Designing an antibody against a Neisseriales DUF4325 protein

The surface our antibody covers is mostly helical, mixes charged and hydrophobic side chains, and runs out to the end of the target chain. The target is a DUF4325 domain-containing protein from Neisseriales, and the binder is an Fv, a pair of heavy and light variable domains. No affinity measurements back what follows; structures and outcomes alike are predictions.

Target: MVTISVASKVKEAYTYENGRTVFNAINNEFEKGNDVELSFDGFTVIPSSFANGCFVVLLEKYGFDRIKQNLKIIHSTKQINQMIKSRLEFENVRINQM

Starting design: VH: EVQLVESGGGLVKPGGSLKLSCTASGFTFSSYHMSWVRQTPEKRLEWVAFISKDGSKTYYPDTVKGRFTISRDNAENTLYLQMSSLKSEDTAIYYCARVLRGRFDYWGLGTTLTVSS VL: DIQMTQSPSSLSASLGGRVTITCKASQDINYGLAWYQHKPGKGPRLLIHYAFLLQPGIPSRFSGSGSGRDYSFSISNLEPEDVATYYCLQTYSGYSFGAGTKLELK

A model of the two together, with the target as the first chain:
Amino acid sequence: MVTISVASKVKEAYTYENGRTVFNAINNEFEKGNDVELSFDGFTVIPSSFANGCFVVLLEKYGFDRIKQNLKIIHSTKQINQMIKSRLEFENVRINQM
Amino acid sequence: EVQLVESGGGLVKPGGSLKLSCTASGFTFSSYHMSWVRQTPEKRLEWVAFISKDGSKTYYPDTVKGRFTISRDNAENTLYLQMSSLKSEDTAIYYCARVLRGRFDYWGLGTTLTVSS
Amino acid sequence: DIQMTQSPSSLSASLGGRVTITCKASQDINYGLAWYQHKPGKGPRLLIHYAFLLQPGIPSRFSGSGSGRDYSFSISNLEPEDVATYYCLQTYSGYSFGAGTKLELK
Repeated sequence: MVTISVASKVKEAYTYENGRTVFNAINNEFEKGNDVELSFDGFTVIPSSFANGCFVVLLEKYGFDRIKQNLKIIHSTKQINQMIKSRLEFENVRINQM
Repeated sequence: EVQLVESGGGLVKPGGSLKLSCTASGFTFSSYHMSWVRQTPEKRLEWVAFISKDGSKTYYPDTVKGRFTISRDNAENTLYLQMSSLKSEDTAIYYCARVLRGRFDYWGLGTTLTVSS
Repeated sequence: DIQMTQSPSSLSASLGGRVTITCKASQDINYGLAWYQHKPGKGPRLLIHYAFLLQPGIPSRFSGSGSGRDYSFSISNLEPEDVATYYCLQTYSGYSFGAGTKLELK
């Protein structure tokens, strides 16, 4: 289990590209076979653009069950958790129809 | 490990019918959507049919709708394509493809259909 | 229906070189694009999905990029095994292939 701080990877958790930077950090650990704890310490909200660049890309690569098993969100807020959940659930329904 | 083996291709006259089969091994067949894709003599790739993992949903492009029927037997790990009212433009190599989250991640070697008078 | 315009139709390049192939969609496809390699007598091989995600076992000298309607695929450090025809596939709405690019070595 490796802890990754969002604040250590990006100054802002705002843009799609900020999301892609965090995706790359998580993906590097997943490819090594490590589970990841992702810390949102220092952030209170994220927009859908960040969630799309990070979590939707993880969903496209690994699928929903793998994310649930290997990724934990820590030091988070209700808004951040709800944004991640809603984006993953919406996209997971669409992807499974395909 | 994943293997998809197509069979049933041949020479058919226009207006004829033919049924293709694809046998799957090396994965849990009933967990995946499946598709048929063909390559024309001009080397173009064309999607032909899609079937959901439980067989409840099927989709076709307009070019084959009403003439082709995709089906599956999950107990026998087999995918089928029933083709009727065949035309010369249906001449192609037909590939069985596994669908994973919207993409064709494994393909067979193909079976050739020639529609000629 | 989404139309995919793939270019060029053919390429000739040297061993160790780099090539780039492009696909343009008739509408935004939001990264719903895959790249395939096809050799005679074999089934197509998936190289890249979601525009830039490399399939397991595919060498990192293969890459993809783009967004919206405009997508690119590149091979660096060309090897003899890369001689093949390459296709893009949009997977955003239905399935539409590009016309293909035949790659040859000089």

Numbering runs sequentially along each chain. Binder residues are marked heavy or light, and all others belong to the target.

Trial 1. We begin with H to N at heavy position 33, where histidine hydrogen-bonds to the N96 backbone and rests on M98. Predicted binding improves, making this the current lead. The asparagine only grazes those residues, while heavy Y59 now meets M98. That contact may compensate, but the gain has no clear explanation.

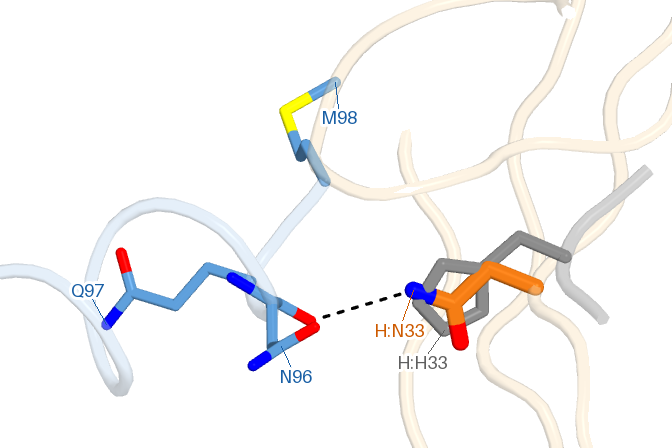
H to N at heavy 33 near N96, Q97 and M98, with the old side chain gray, the new one orange and target residues blue. Each close-up shows one of several predicted models, with close polar atoms joined by dashes; only those that persist from model to model count as bonds in the text.

Trial 2. We change R to W at heavy position 101 and Y to K at light position 50. The arginine hydrogen-bonds to the backbone of L59, E60 and K61; the tyrosine lies against V57 and E60. The variant is predicted to perform far worse than the current lead. No reliable pose emerges. Tryptophan probably cannot reproduce arginine's spread of hydrogen bonds, though either change could be responsible.

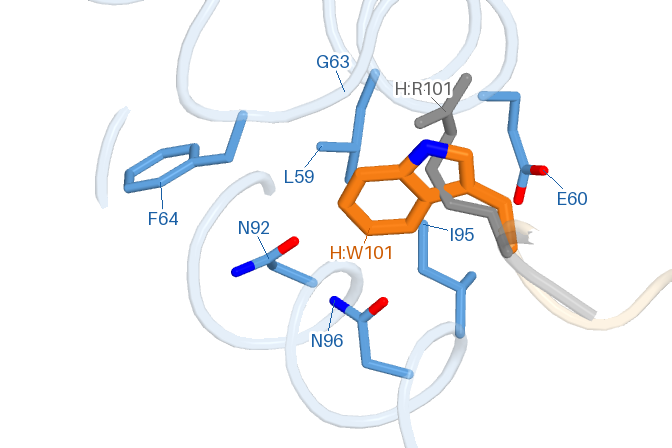
R to W at heavy 101, laid onto the earlier design's pose, near L59, E60, G63 and I95.

Trial 3. Next come R to N at heavy position 103, which brushes E60, and Y to K at light position 31, which sits against Y16. Next to the current lead, this variant is expected to bind far worse. Its placement is uncertain, so we can only suspect the lost aromatic contact or the lost charge near E60.

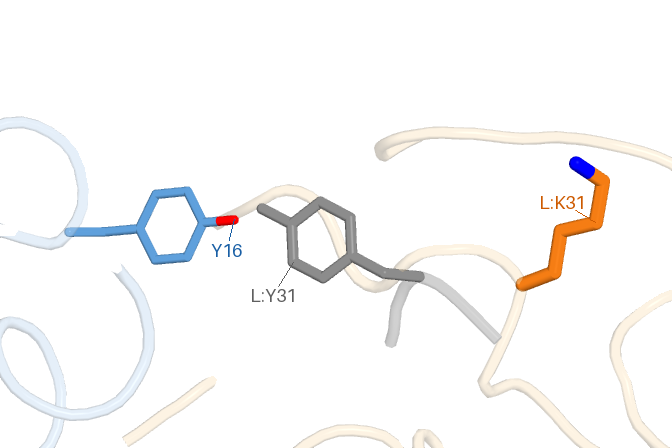
Y to K at light 31, beside Y16.

Trial 4. We change G to R at both heavy position 102 and light position 32. The heavy glycine shares a backbone hydrogen bond with M98; the light one makes no lasting contact. Modelled binding improves, and both changes enter the current lead. Light R32 forms salt bridges with E60 and E91, and heavy R102 lies along R94 and I95. Both approach the positive R94, but the added pairing and packing apparently outweigh any repulsion.

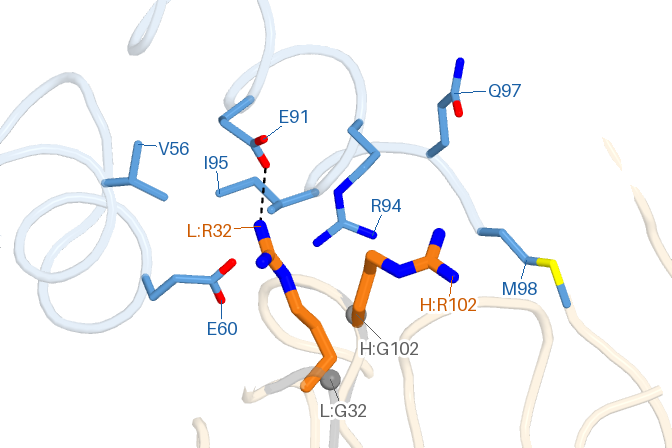
G to R at heavy 102 and light 32, around E60, E91, R94 and I95.

Trial 5. Now we try Y to F at heavy position 59, which touches M98. The variant is predicted to perform on par with the current lead, which we keep. Phenylalanine holds the same contact, suggesting the hydroxyl adds little.

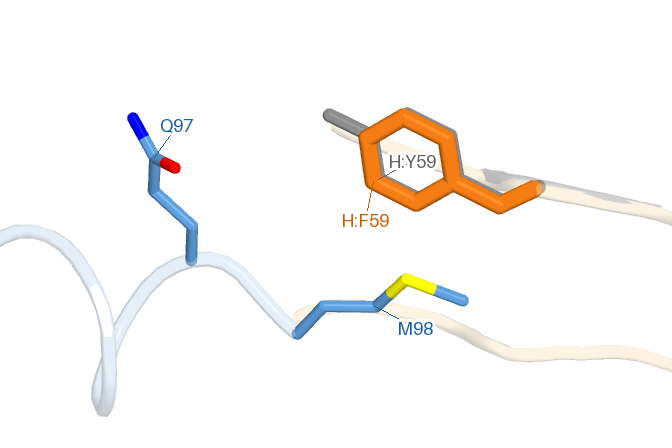
Y to F at heavy 59, near Q97 and M98.

Trial 6. The change is L to M at light position 53, where leucine nestles against F23, V57 and K61. Next to the current lead, the variant is expected to bind worse. Methionine keeps V57 and K61 but misses F23, so leucine's branched shape may fit better.

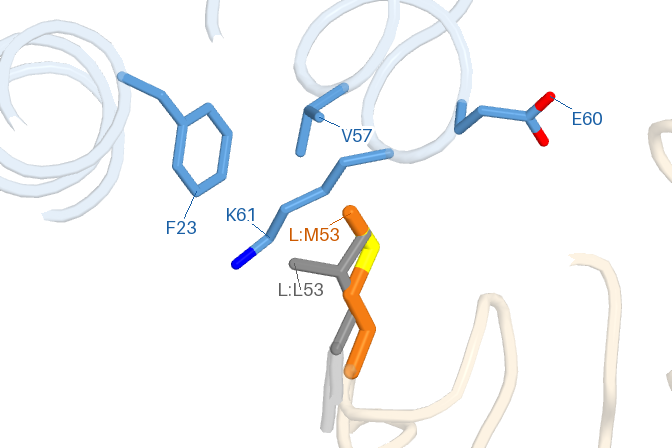
L to M at light 53, among F23, V57, E60 and K61.

Trial 7. We change R to F at heavy position 102, which contacts R94 and I95, and R to S at light position 32, the partner of E60 and E91. Predicted binding deteriorates. Phenylalanine retains the packing and reaches N96, but both salt bridges vanish, and heavy R101 loses its hydrogen bonds to E60 and K61. New bonds to the backbone of N96 and Q97 seem too little compensation.

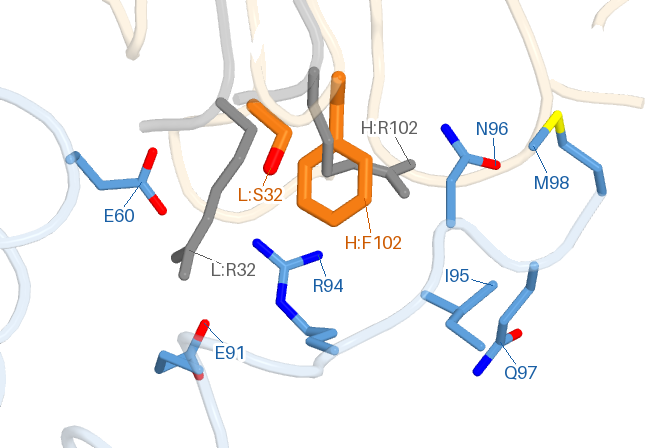
R to F at heavy 102 and R to S at light 32, around E60, E91, R94 and I95.

Trial 8. We pair N to H at heavy position 33, which skims N96, with F to Y at light position 52, which lies on R20 and V57. The variant is predicted to outperform the current lead and replaces it. The restored histidine regains its bond to the N96 backbone, while tyrosine keeps the ring's contacts and adds a hydrogen bond to Y16. Either could help, although histidine fared less well than asparagine in the starting design.

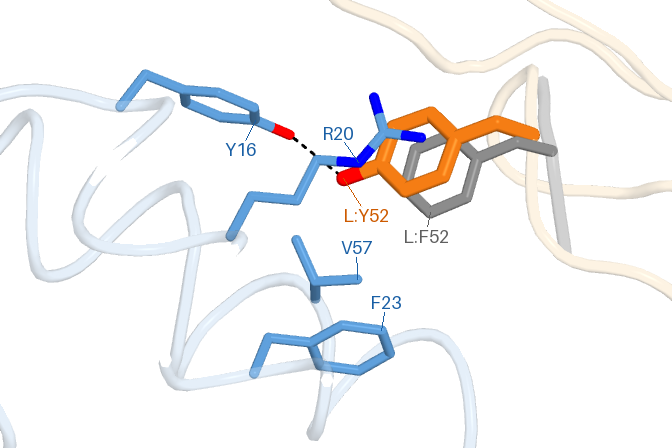
F to Y at light 52, among Y16, R20, F23 and V57.

Trial 9. We change R to K at heavy position 101 and L to I at light position 53. The arginine bonds to the E60 and K61 backbone and touches Y62, G63 and I95; the leucine covers F23, V57 and K61. Next to the current lead, computed binding is far worse. Lysine keeps only I95, isoleucine loses F23 and V57, and heavy R103 replaces light R32 in pairing with E60. Preserving charge and hydrophobicity is apparently not enough.

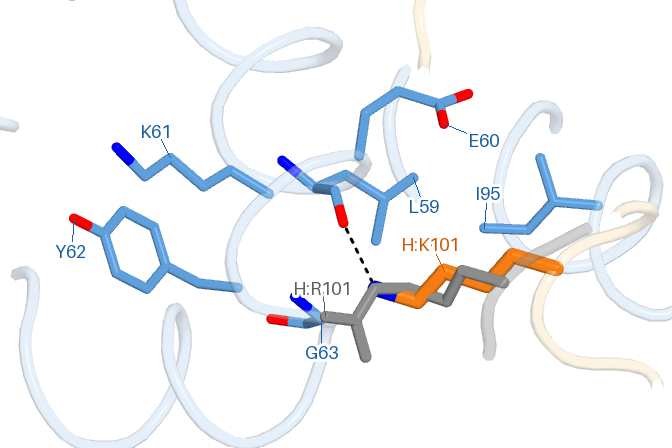
R to K at heavy 101, near E60, K61, Y62, G63 and I95.

Trial 10. Here we try F to L at heavy position 50, which rests on M98, and Y to Q at light position 92, which grazes R94. Modelled binding deteriorates. Leucine still meets M98, but heavy W47 and heavy R102 no longer pack there, and glutamine finds no stable partner. A looser enclosure of M98 may be the cost.

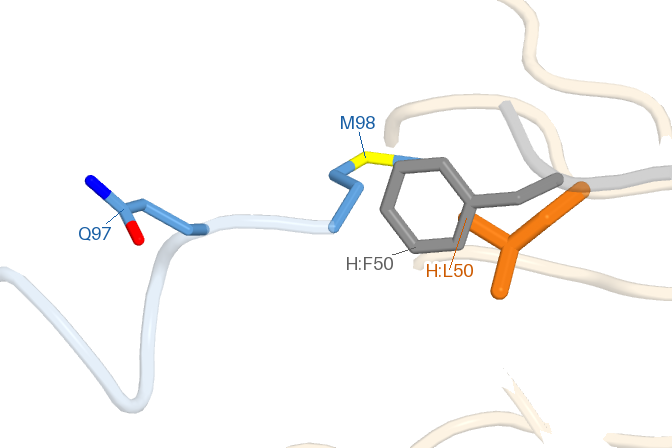
F to L at heavy 50, near Q97 and M98.

Trial 11. We combine R to L at heavy position 102 with L to I at light position 53. The arginine bonds to the R94 backbone and contacts R94, I95 and M98; the leucine covers F23, V57 and K61. The variant is predicted to perform far worse than the current lead. With no dependable pose, we cannot divide the blame, though this isoleucine has now accompanied two large drops.

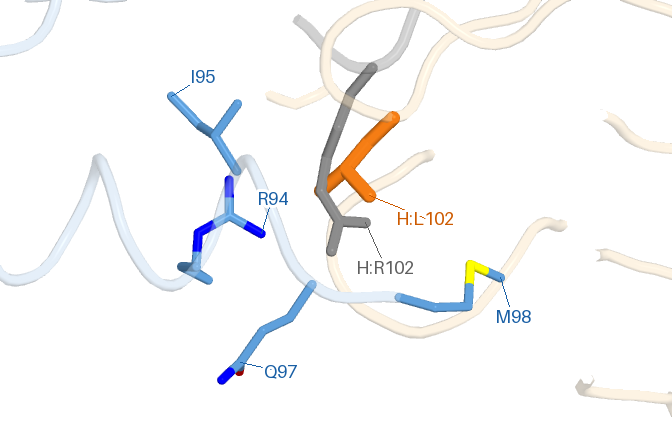
R to L at heavy 102, near R94, I95, Q97 and M98.

Trial 12. We change L to W at light position 53, on F23, V57 and K61, and G to E at light position 94, just within reach of M98. Next to the current lead, the variant is expected to bind far worse. Tryptophan keeps leucine's partners and adds E60, glutamate meets M98, and heavy R103 loses its bond to the E60 backbone. These contacts hardly explain so large a drop; crowding is one possibility.

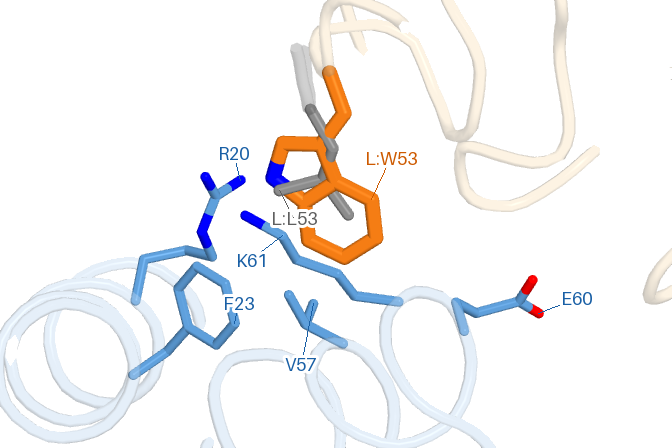
L to W at light 53, among R20, F23, V57, E60 and K61.

Trial 13. Next are Y to K at light position 52, which bonds to Y16 and lies on R20 and V57, and L to F at light position 53, on F23, V57 and K61. Predicted binding deteriorates sharply. Phenylalanine keeps its neighbours, but lysine loses the tyrosine's contacts and probably repels R20. Hydrogen bonds from heavy R103 to E60 and light Y95 to M98 also disappear.

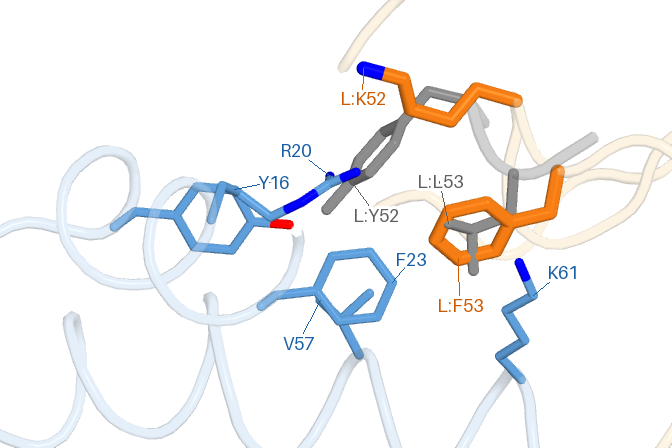
Y to K at light 52 and L to F at light 53, near Y16, R20, F23, V57 and K61.

Trial 14. We try F to T at heavy position 50, against M98, and L to E at light position 53, against F23, V57 and K61. The variant is predicted to perform worse than the current lead. Threonine still touches M98, and glutamate forms salt bridges with R20 and K61 but loses V57. Those charge pairs may not repay the hydrophobic surface given up at the two positions.

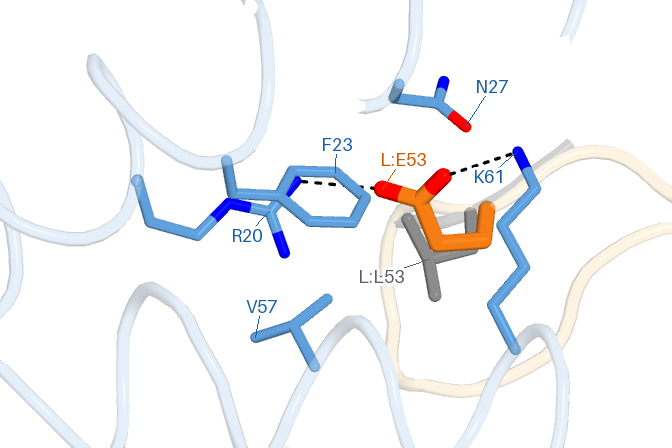
L to E at light 53, among R20, F23, V57 and K61.

Trial 15. We take Y to K at light position 52 alone, replacing the ring that engages Y16, R20 and V57. Next to the current lead, the variant is expected to bind worse. Lysine again loses those contacts and puts a positive charge beside R20. The drop is smaller than in trial 13, suggesting that phenylalanine at light 53 added its own penalty there.

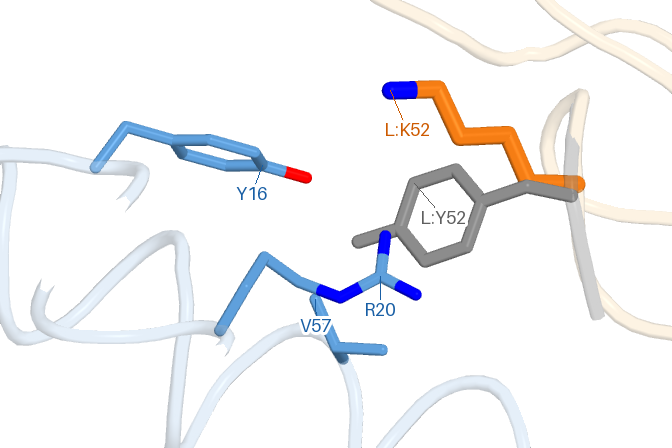
Y to K at light 52, near Y16, R20 and V57.

Trial 16. We change R to G at heavy position 102, where arginine engages R94, I95 and M98. Modelled binding deteriorates. Glycine only brushes M98, which also loses its contacts with heavy W47, heavy Y59 and light Y95. The arginine thus contributes in its own right, perhaps by steadying the target's tail.

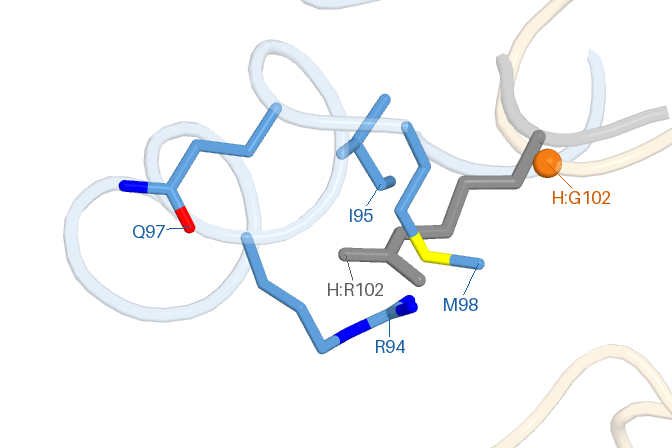
R to G at heavy 102, near R94, I95, Q97 and M98.

The best design is the one from trial 8, predicted to bind far better than the start, with a confidently modelled interface. It carries G to R at heavy 102, G to R at light 32 and F to Y at light 52, with heavy 33 back to histidine.

Final design: VH: EVQLVESGGGLVKPGGSLKLSCTASGFTFSSYHMSWVRQTPEKRLEWVAFISKDGSKTYYPDTVKGRFTISRDNAENTLYLQMSSLKSEDTAIYYCARVLRRRFDYWGLGTTLTVSS VL: DIQMTQSPSSLSASLGGRVTITCKASQDINYRLAWYQHKPGKGPRLLIHYAYLLQPGIPSRFSGSGSGRDYSFSISNLEPEDVATYYCLQTYSGYSFGAGTKLELK

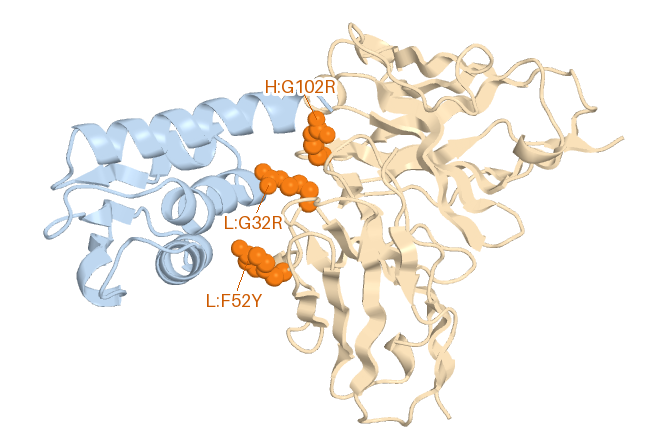
The final complex, with the target pale blue, the binder pale orange and side chains that differ from the start as orange spheres.

So what does this target want? The predictions favor arginine at heavy 101 for the backbone of E60 and K61, at light 32 for the acidic E60 and E91, and at heavy 102 for R94, I95 and M98. Only heavy 102 was tested alone among these. They favor tyrosine at light 52 to engage Y16, R20 and V57, and leucine at light 53 to fit F23, V57 and K61. The best design also keeps light Y31 and Y50 beside Y16 and aromatic rings around M98, where heavy 59 accepts tyrosine or phenylalanine.

The predictions argue against lysine beside R20, against shrinking heavy F50, and against assuming that a similar side chain will do. Every variant that replaces light L53 is predicted to bind worse, even those that add contacts or salt bridges.